Fitting a nanobody to a Deinococcus regulator

How does a binder grip a surface where charged side chains lie beside small nonpolar patches and exposed backbone? It has to cover the greasy parts while finding partners for polar groups that lose their water. Here a nanobody faces that problem on a predicted transcriptional regulator from Deinococcus, possibly a single domain of it.

The target sequence: MVAKTDKGPTESRVTFGRRLREERQKRQMTLEDLAEASGITWSYIAQVEVGRRNISVDNMHLLAAGVGVPLRELL

The starting nanobody: QWQLVESGGGLVQAGGSLRLSCTASGFVSEILKRGWYRQTAGNEREWVAFILSSGKTLYADSVKGRFTISRDNAKNTVYLQMNSLKPEDTAVYYCAAAARGELELSWGQGTPVTVSS

Here is the predicted structure of the unmutated complex.
Amino acid sequence: MVAKTDKGPTESRVTFGRRLREERQKRQMTLEDLAEASGITWSYIAQVEVGRRNISVDNMHLLAAGVGVPLRELL
Amino acid sequence: QWQLVESGGGLVQAGGSLRLSCTASGFVSEILKRGWYRQTAGNEREWVAFILSSGKTLYADSVKGRFTISRDNAKNTVYLQMNSLKPEDTAVYYCAAAARGELELSWGQGTPVTVSS
């Protein structure tokens, strides 16, 4: 099942990254702060936030817990 | 299994102070972040303060300068010192933690704080 816009899967990636950044910034967390809180490296998080990473579901859960919201709020 | 056990809530007059405690008990992997949220009736929980494993502290704008989060790692306990309390600080306060390898936040049961004028 491939739509005419074969970049459809990146829409969820972009939304997740944007919402993650918003929640992180509300809490005044740097990327290093979130890395510490999630166990995921800051360089990976930076790429996730700008939509440049195909992130696994488990890593999405770790980042959501690290920033302090349920994952559903970032999707 | 492990759990967060909270104490220290109660009734206090505006301008007063209160100290909340939250102890992690049981078998738990490394705690990466712990802190406090609060919830007023009819609203969603809002974050208040976090302390990271490095010891760095972060605060919501509404409590900066009035609340202080600290920890005692030997007792696996985090504290929230609440000074200059206002009626708008009235809420149920929840302790929360993110542990390494666990995909969801862990929550305490909540401790009510009432600030009267």
């Amino acid at each position: 099942m491939v739509a005419k816009t074969d970049k459809g899967p990146t829409e969820s990636r972009v939304t997740f990254g944007r919402r993650l950044r918003e929640e992180r910034q509300k809490r005044q967390m740097t990327l290093e702060d979130l890395a510490e809180a999630s166990g995921i490296t800051w360089s990976y998080i930076a790429q996730v936030e700008v939509g440049r990473r195909n992130i696994s579901v488990d890593n999405m859960h770790l980042l959501a817990a690290g920033v302090g919201v349920p994952l559903r709020e970032l999707l | 299994q492990w759990q967060l056990v909270e104490s220290g809530g109660g009734l206090v007059q505006a301008g007063g102070s209160l100290r909340l405690s939250c102890t992690a008990s049981g078998f738990v992997s490394e705690i990466l972040k712990r802190g406090w949220y609060r919830q007023t009736a009819g609203n969603e929980r809002e974050w208040v303060a976090f302390i990271l494993s490095s010891g760095k502290t972060l605060y919501a704008d509404s409590v900066k300068g009035r609340f202080t989060i600290s920890r005692d790692n030997a007792k696996n306990t985090v504290y929230l010192q609440m000074n200059s309390l206002k009626p708008e600080d009235t809420a149920v306060y929840y302790c929360a933690a993110a542990a390494r390898g666990e995909l969801e936040l862990s929550w305490g049961q909540g401790t009510p704080v009432t600030v009267s004028s």

Nothing is measured in a lab: structures and outcomes alike are computed. Numbering runs sequentially along each chain, without an antibody scheme. Each round makes replacements in the template, the best nanobody so far.

Would you expect Leu32His with Leu105Val to loosen the nanobody's hold? Yes, the predicted hold loosens greatly. In the template, CDR1's Leu32 rests on target Ala37 and Ser38, and CDR3's Leu105 on target Ala65 and Gly68. A polar ring and a shorter side chain may cover these patches poorly, but the variant cannot be placed reliably.

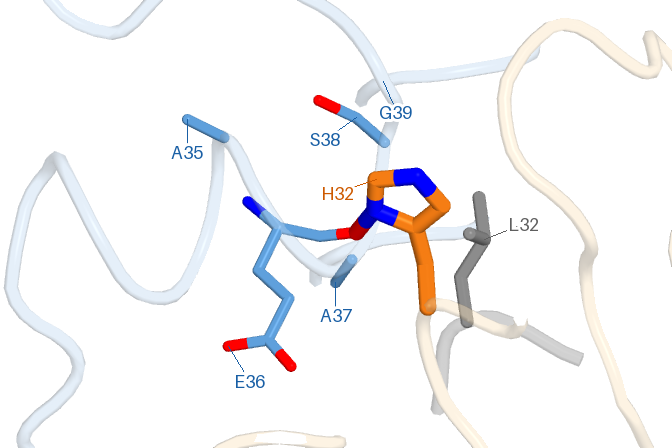
Leu32His near target Ala37 and Ser38, with the old side chain gray, the new one orange and target residues blue. Here and below, any dashes link polar atoms that lie close in one sampled model; the text counts only contacts that most of the models share.

Do Ser53Asn and Tyr59Leu affect binding? They seem to: predicted binding weakens. In CDR2, Ser53 hydrogen-bonds to target Glu36 through both backbone and side chain, while Tyr59 grazes target Gln28. Asparagine may fit that carboxylate less neatly, though no dependable pose shows it.

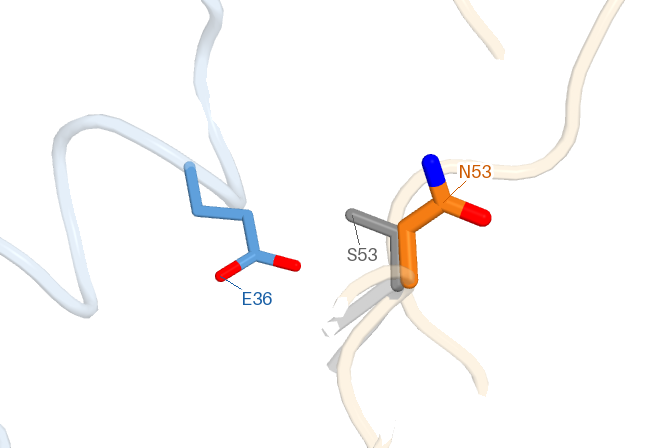
Ser53Asn beside target Glu36.

Would swapping the template for the Lys56Glu, Leu105Gln variant improve our hit? No, it is a large computed setback. Lys56 forms a salt bridge with target Asp33, which glutamate would probably repel, and glutamine brings polarity to Leu105's nonpolar contact. The new pose is uncertain.

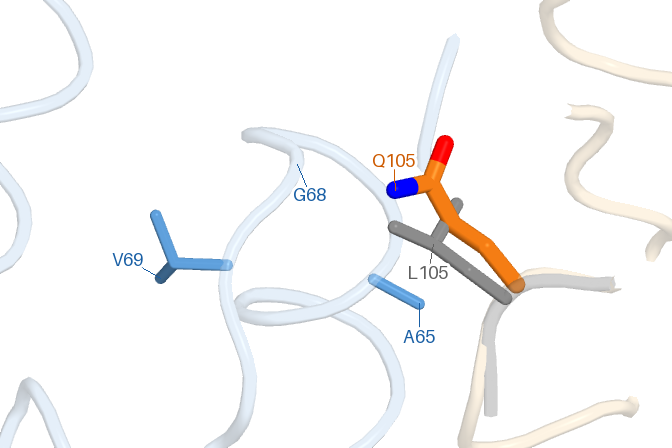
Leu105Gln laid onto the earlier pose, near target Ala65, Gly68 and Val69.

Should Leu52Tyr, Leu103Gln and Glu104Ala together loosen the hold? Yes, it is predicted to loosen sharply. Leu52 lies against target Asp33 and Glu36, Leu103 against target Asp58, His61 and Leu62, and Glu104 hydrogen-bonds to that histidine. All three contacts are at risk, and with no trustworthy pose the blame cannot be divided.

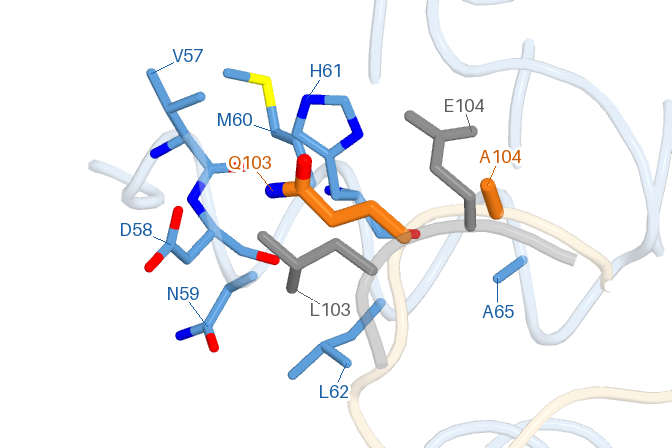
Leu103Gln and Glu104Ala laid onto the earlier pose, near target Asp58, His61 and Leu62.

Does Lys33Tyr change how the nanobody binds? Apparently so: modelled binding improves, and Tyr33 joins the template. Lysine touches target Ala37 and hydrogen-bonds to the target backbone at Ala65 and Gly66. Tyrosine lies against all three and bonds to the backbone at Ala65 and Gly68, while binder Phe50 gains contact with target Val67. The broader packing plausibly explains the gain.

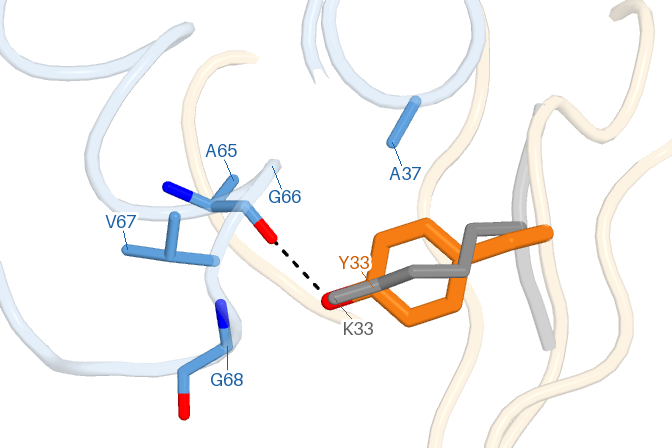
Lys33Tyr with target Ala37, Ala65, Gly66 and Gly68.

Would adopting Leu105Phe improve our hit? No, the prediction is a large setback. Leucine sits against target Ala65 and Gly68, and the variant finds no convincing pose. The larger ring may be hard to accommodate among this template's other side chains.

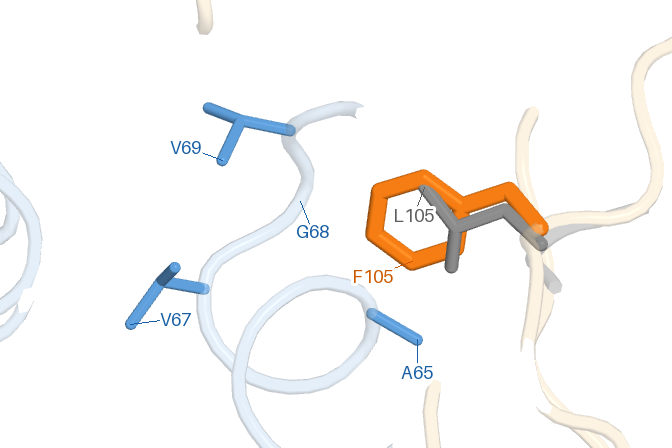
Leu105Phe laid onto the earlier pose, near target Ala65, Gly68 and Val69.

Would you expect Thr57Ala with Leu105Phe to loosen the grip? Yes, the computed grip is much looser. Phe105 keeps leucine's partners and reaches target Val69 and Pro70, but framework Tyr37 stops packing against target Gly68. Binder position 57 has no lasting contact either way. The contacts do not readily explain so large a loss.

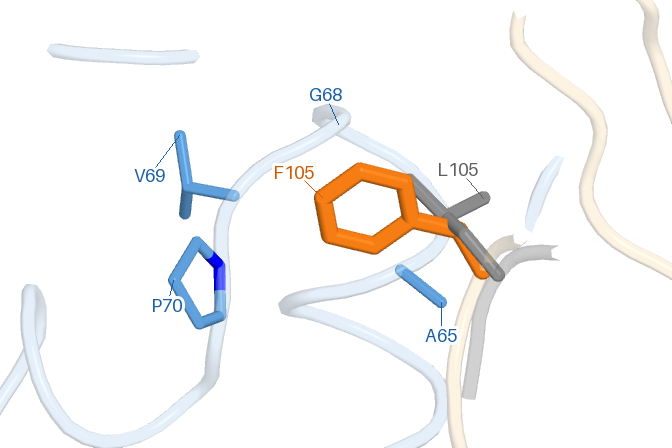
Leu105Phe with target Ala65, Gly68, Val69 and Pro70.

Do Phe50Pro, Leu52Phe and Leu103Arg affect binding? They seem to: predicted binding weakens greatly, and the pose changes. Proline gives up Phe50's contacts with target Arg27, Met29 and Val67. Phe52 meets target Met29 and Asp33, dropping Glu36, and Arg103 leaves leucine's patch to bond with the backbone of target Gly39. Lost nonpolar anchors may be what lets the nanobody shift.

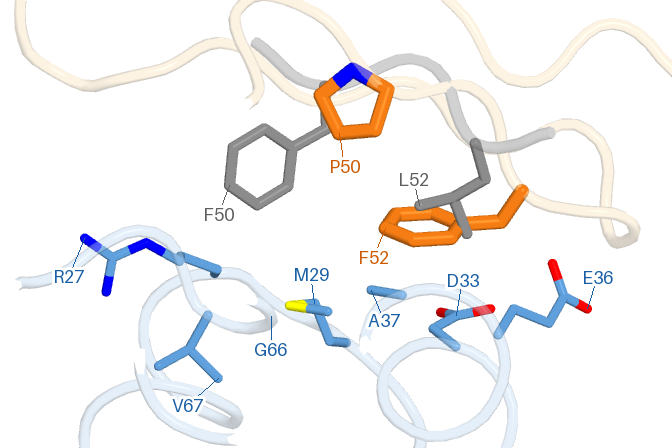
Leu52Phe and Phe50Pro with target Arg27, Met29, Asp33 and Val67.

Would trading the template for the Arg100Asn variant help? No, it is a predicted setback. Arg100 only brushes target Gly39, and asparagine makes no persistent contact. The lost positive charge might matter near the target's acidic residues, but direct contacts explain little.

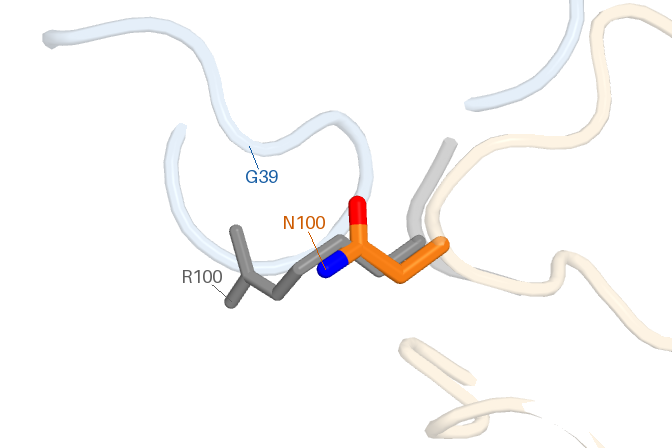
Arg100Asn near target Gly39.

Should Tyr33Arg, Phe50Tyr and Leu105Phe loosen the hold? No, the modelled hold tightens, and all three enter the template. Arg33 trades tyrosine's broad packing for the contacts lysine had. Tyr50 still lies against target Arg27 and Met29, adding hydrogen bonds to Arg27 and the backbone of target Val67. Phe105 extends to target Val69 and Pro70. Elsewhere, binder Tyr59 gains a backbone hydrogen bond to target Gln28, and binder Tyr37 loses its packing against target Gly68. Since Phe105 alone fares badly, its effect appears to depend on its companions.

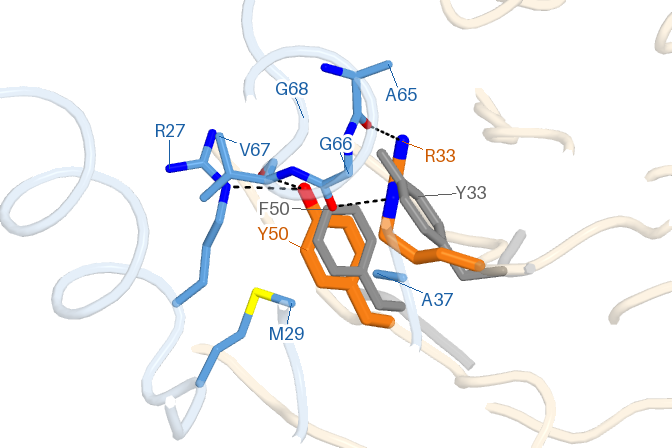
Tyr33Arg and Phe50Tyr with target Arg27, Met29, Ala37 and Val67.

Do Leu32Asn, Leu58Gln and Phe105Tyr alter binding? It seems so: computed binding is far weaker, with no reliable pose. Each adds polarity, at Leu32's contact with target Ala37 and Ser38, at Leu58's light touch around target Met29, and at Phe105's patch around target Gly68. Burying those polar groups may be costly.

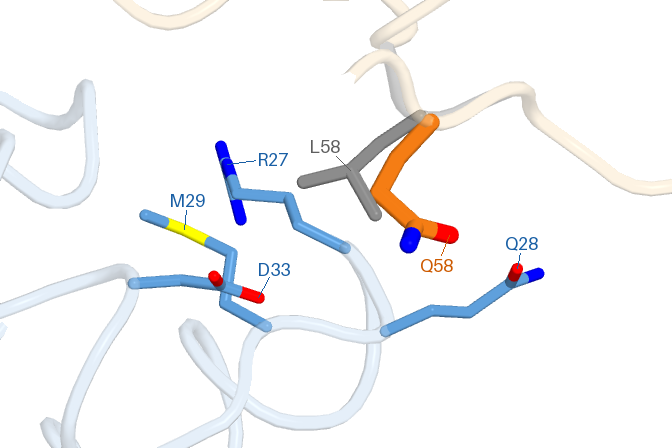
Leu58Gln laid onto the earlier pose, near target Arg27, Gln28, Met29 and Asp33.

Would switching to the Arg33Leu, Thr57Ala variant improve our hit? No, a large setback is predicted. Arg33's contact with target Ala37 and its bonds to the target backbone vanish, and leucine makes no steady contact in their place. Binder Phe105 loses target Val69, while position 57 still has no regular partner. Either replacement could be responsible.

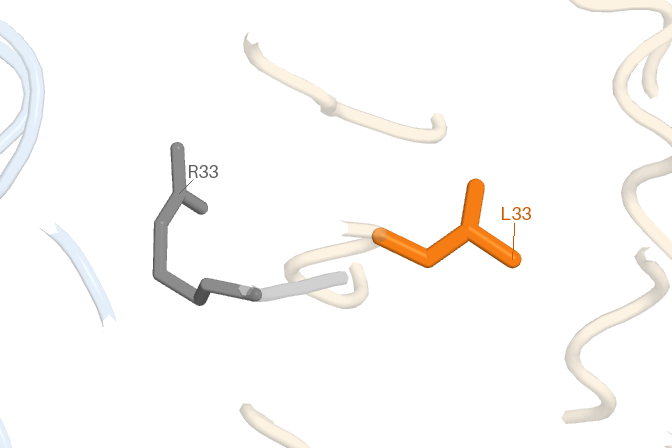
Arg33Leu, with the old binder laid onto the new pose.

Would you expect Arg33Leu with Arg34Met to loosen the hold? No, the predicted hold tightens, and both pass into the template. Leu33 gives up the backbone bonds but stays on target Ala37. Binder Leu58 settles against target Met29, although Phe105 loses target Val69. Position 34 has no stable target contact before or after, so methionine may act indirectly, perhaps by positioning CDR1. The previous round also differs at position 57, which leaves this unproven.

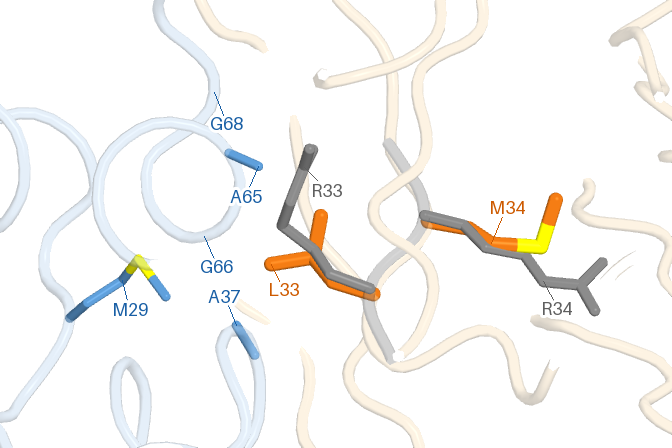
Arg33Leu and Arg34Met with target Met29, Ala37, Ala65 and Gly66.

Do Leu32Lys and Glu104His affect binding? They appear to: modelled binding weakens greatly. Lys32 keeps target Ala37 but loses Ser38. Glu104 by now only skims target His61 and Ala65, and histidine skims just the alanine. A charge on Leu32's small patch is a plausible cause, as is losing the acid at 104.

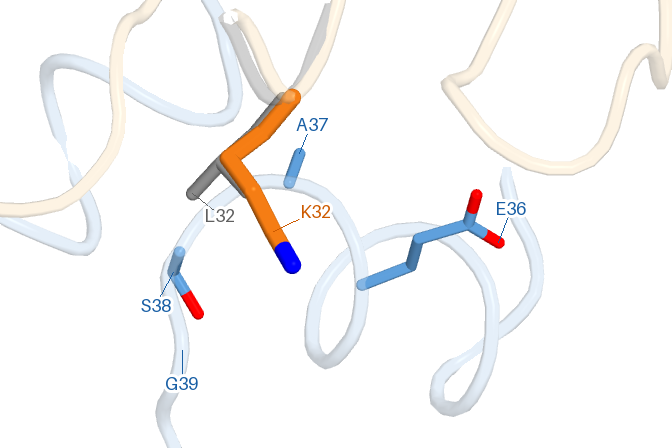
Leu32Lys with target Glu36, Ala37, Ser38 and Gly39.

Would a variant with Leu58Thr, Gly101Val and Leu103His improve on the template? No, it is a large computed setback. Thr58 exchanges packing against target Met29 for a bond to the backbone of target Arg27, Val101 loses glycine's faint touch on target Leu62, and His103 only grazes the helix where leucine sat snugly. Binder Tyr50 gains a bond to the backbone of target Gly68, but the new bonds apparently cannot repay the lost packing.

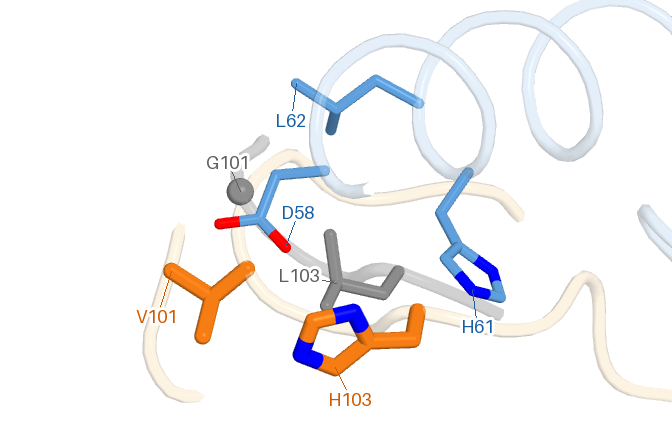
Leu103His and Gly101Val with target Asp58, His61 and Leu62.

Should Tyr50Phe, Gly101Ser and Leu103Ile loosen the grip? Yes, it is predicted to loosen severely. Phe50 still packs but lacks the hydroxyl that bonds to target Arg27 and Val67. Ser101 loses the slight contact with target Leu62, and Ile103 holds target His61 without Asp58 or Leu62. Both the hydroxyl and leucine's shape may matter.

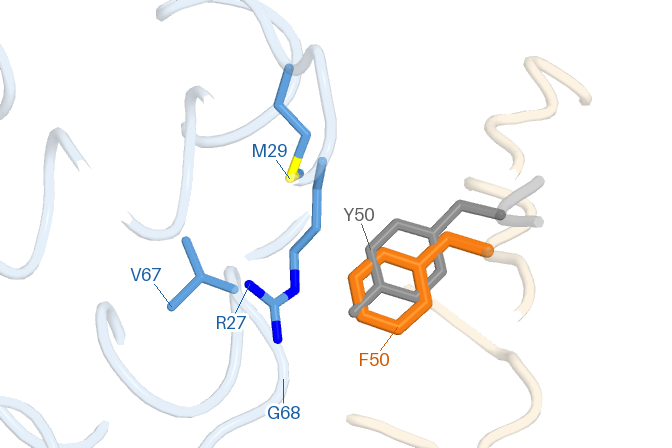
Tyr50Phe with target Arg27, Met29, Val67 and Gly68.

Does Glu104Ile affect binding? It seems to: computed binding falls steeply. Glutamate's light contacts with target His61 and Ala65 disappear, binder Leu103 loses target Asp58 and His61, and binder Tyr59 loses its bond to target Gln28. Glutamate may help hold CDR3 in a shape that seats its neighbor.

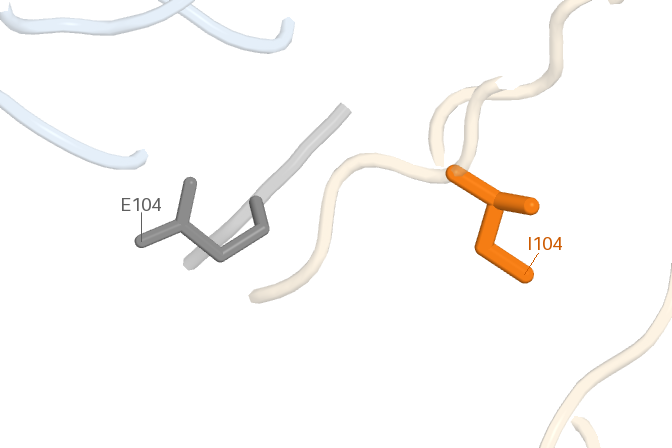
Glu104Ile, with the old binder laid onto the new pose.

Would swapping the template for the Leu33Thr variant improve our hit? No, the prediction is a large setback. Threonine scarcely reaches target Ala37, where leucine rests, and binder Leu32 loses target Ser38. Lysine, tyrosine and arginine also reach that alanine in earlier templates, so threonine is probably too short.

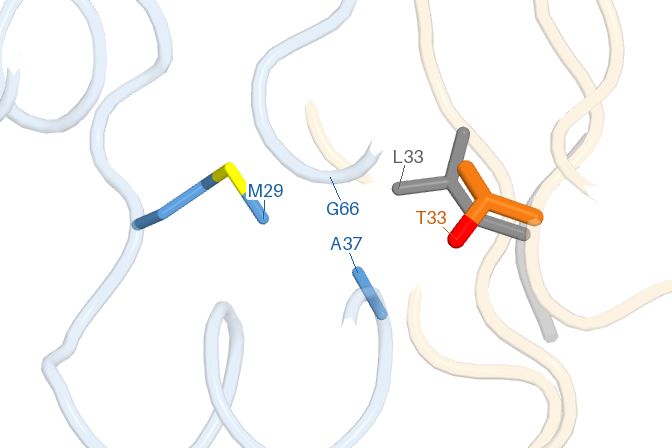
Leu33Thr with target Met29, Ala37 and Gly66.

Which design is best overall? It is the template from round thirteen, which differs from the start by Lys33Leu, Arg34Met, Phe50Tyr and Leu105Phe. It is predicted to bind far better than the start, with a confidently modelled interface.

Its sequence: QWQLVESGGGLVQAGGSLRLSCTASGFVSEILLMGWYRQTAGNEREWVAYILSSGKTLYADSVKGRFTISRDNAKNTVYLQMNSLKPEDTAVYYCAAAARGELEFSWGQGTPVTVSS

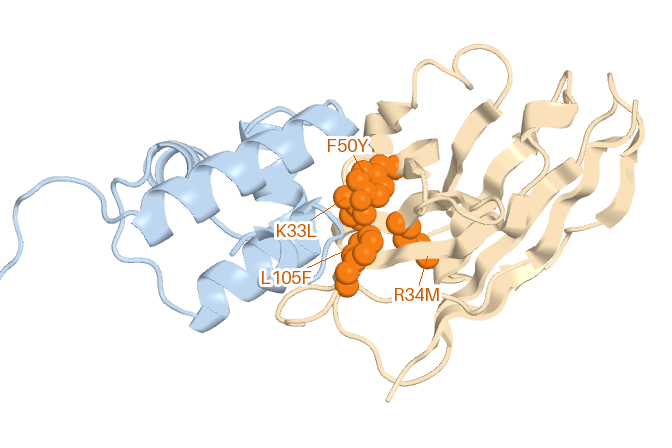
The whole final complex, target pale blue and binder pale orange, with side chains that differ from the start as orange spheres.

What does this target want from a binder? The predictions favor well-fitted nonpolar side chains: Leu32 and a sufficiently long residue 33 on target Ala37, Leu58 on target Met29, and Leu103 on target Asp58, His61 and Leu62. Target Ala65 and Gly68 take leucine from binder position 105, or phenylalanine in the company of changes at 33 and 50.

Around that packing, the favored design supplies polar partners. Tyr50 bonds to target Arg27 and the Val67 backbone, with framework Tyr37 and Trp47 also meeting that arginine. Beside binder Leu52, Ser53 and Ser54 hold target Glu36 and Lys56 pairs with target Asp33, while Tyr59, Asp61 and Lys64 bond to target Gln28.

The predictions disfavor threonine at binder position 33, asparagine at 100 and isoleucine at 104. On the weaker evidence of combined replacements, they also argue against polar or charged side chains at 32, 103 and 105, an acid at 56, and trading close packing for extra hydrogen bonds.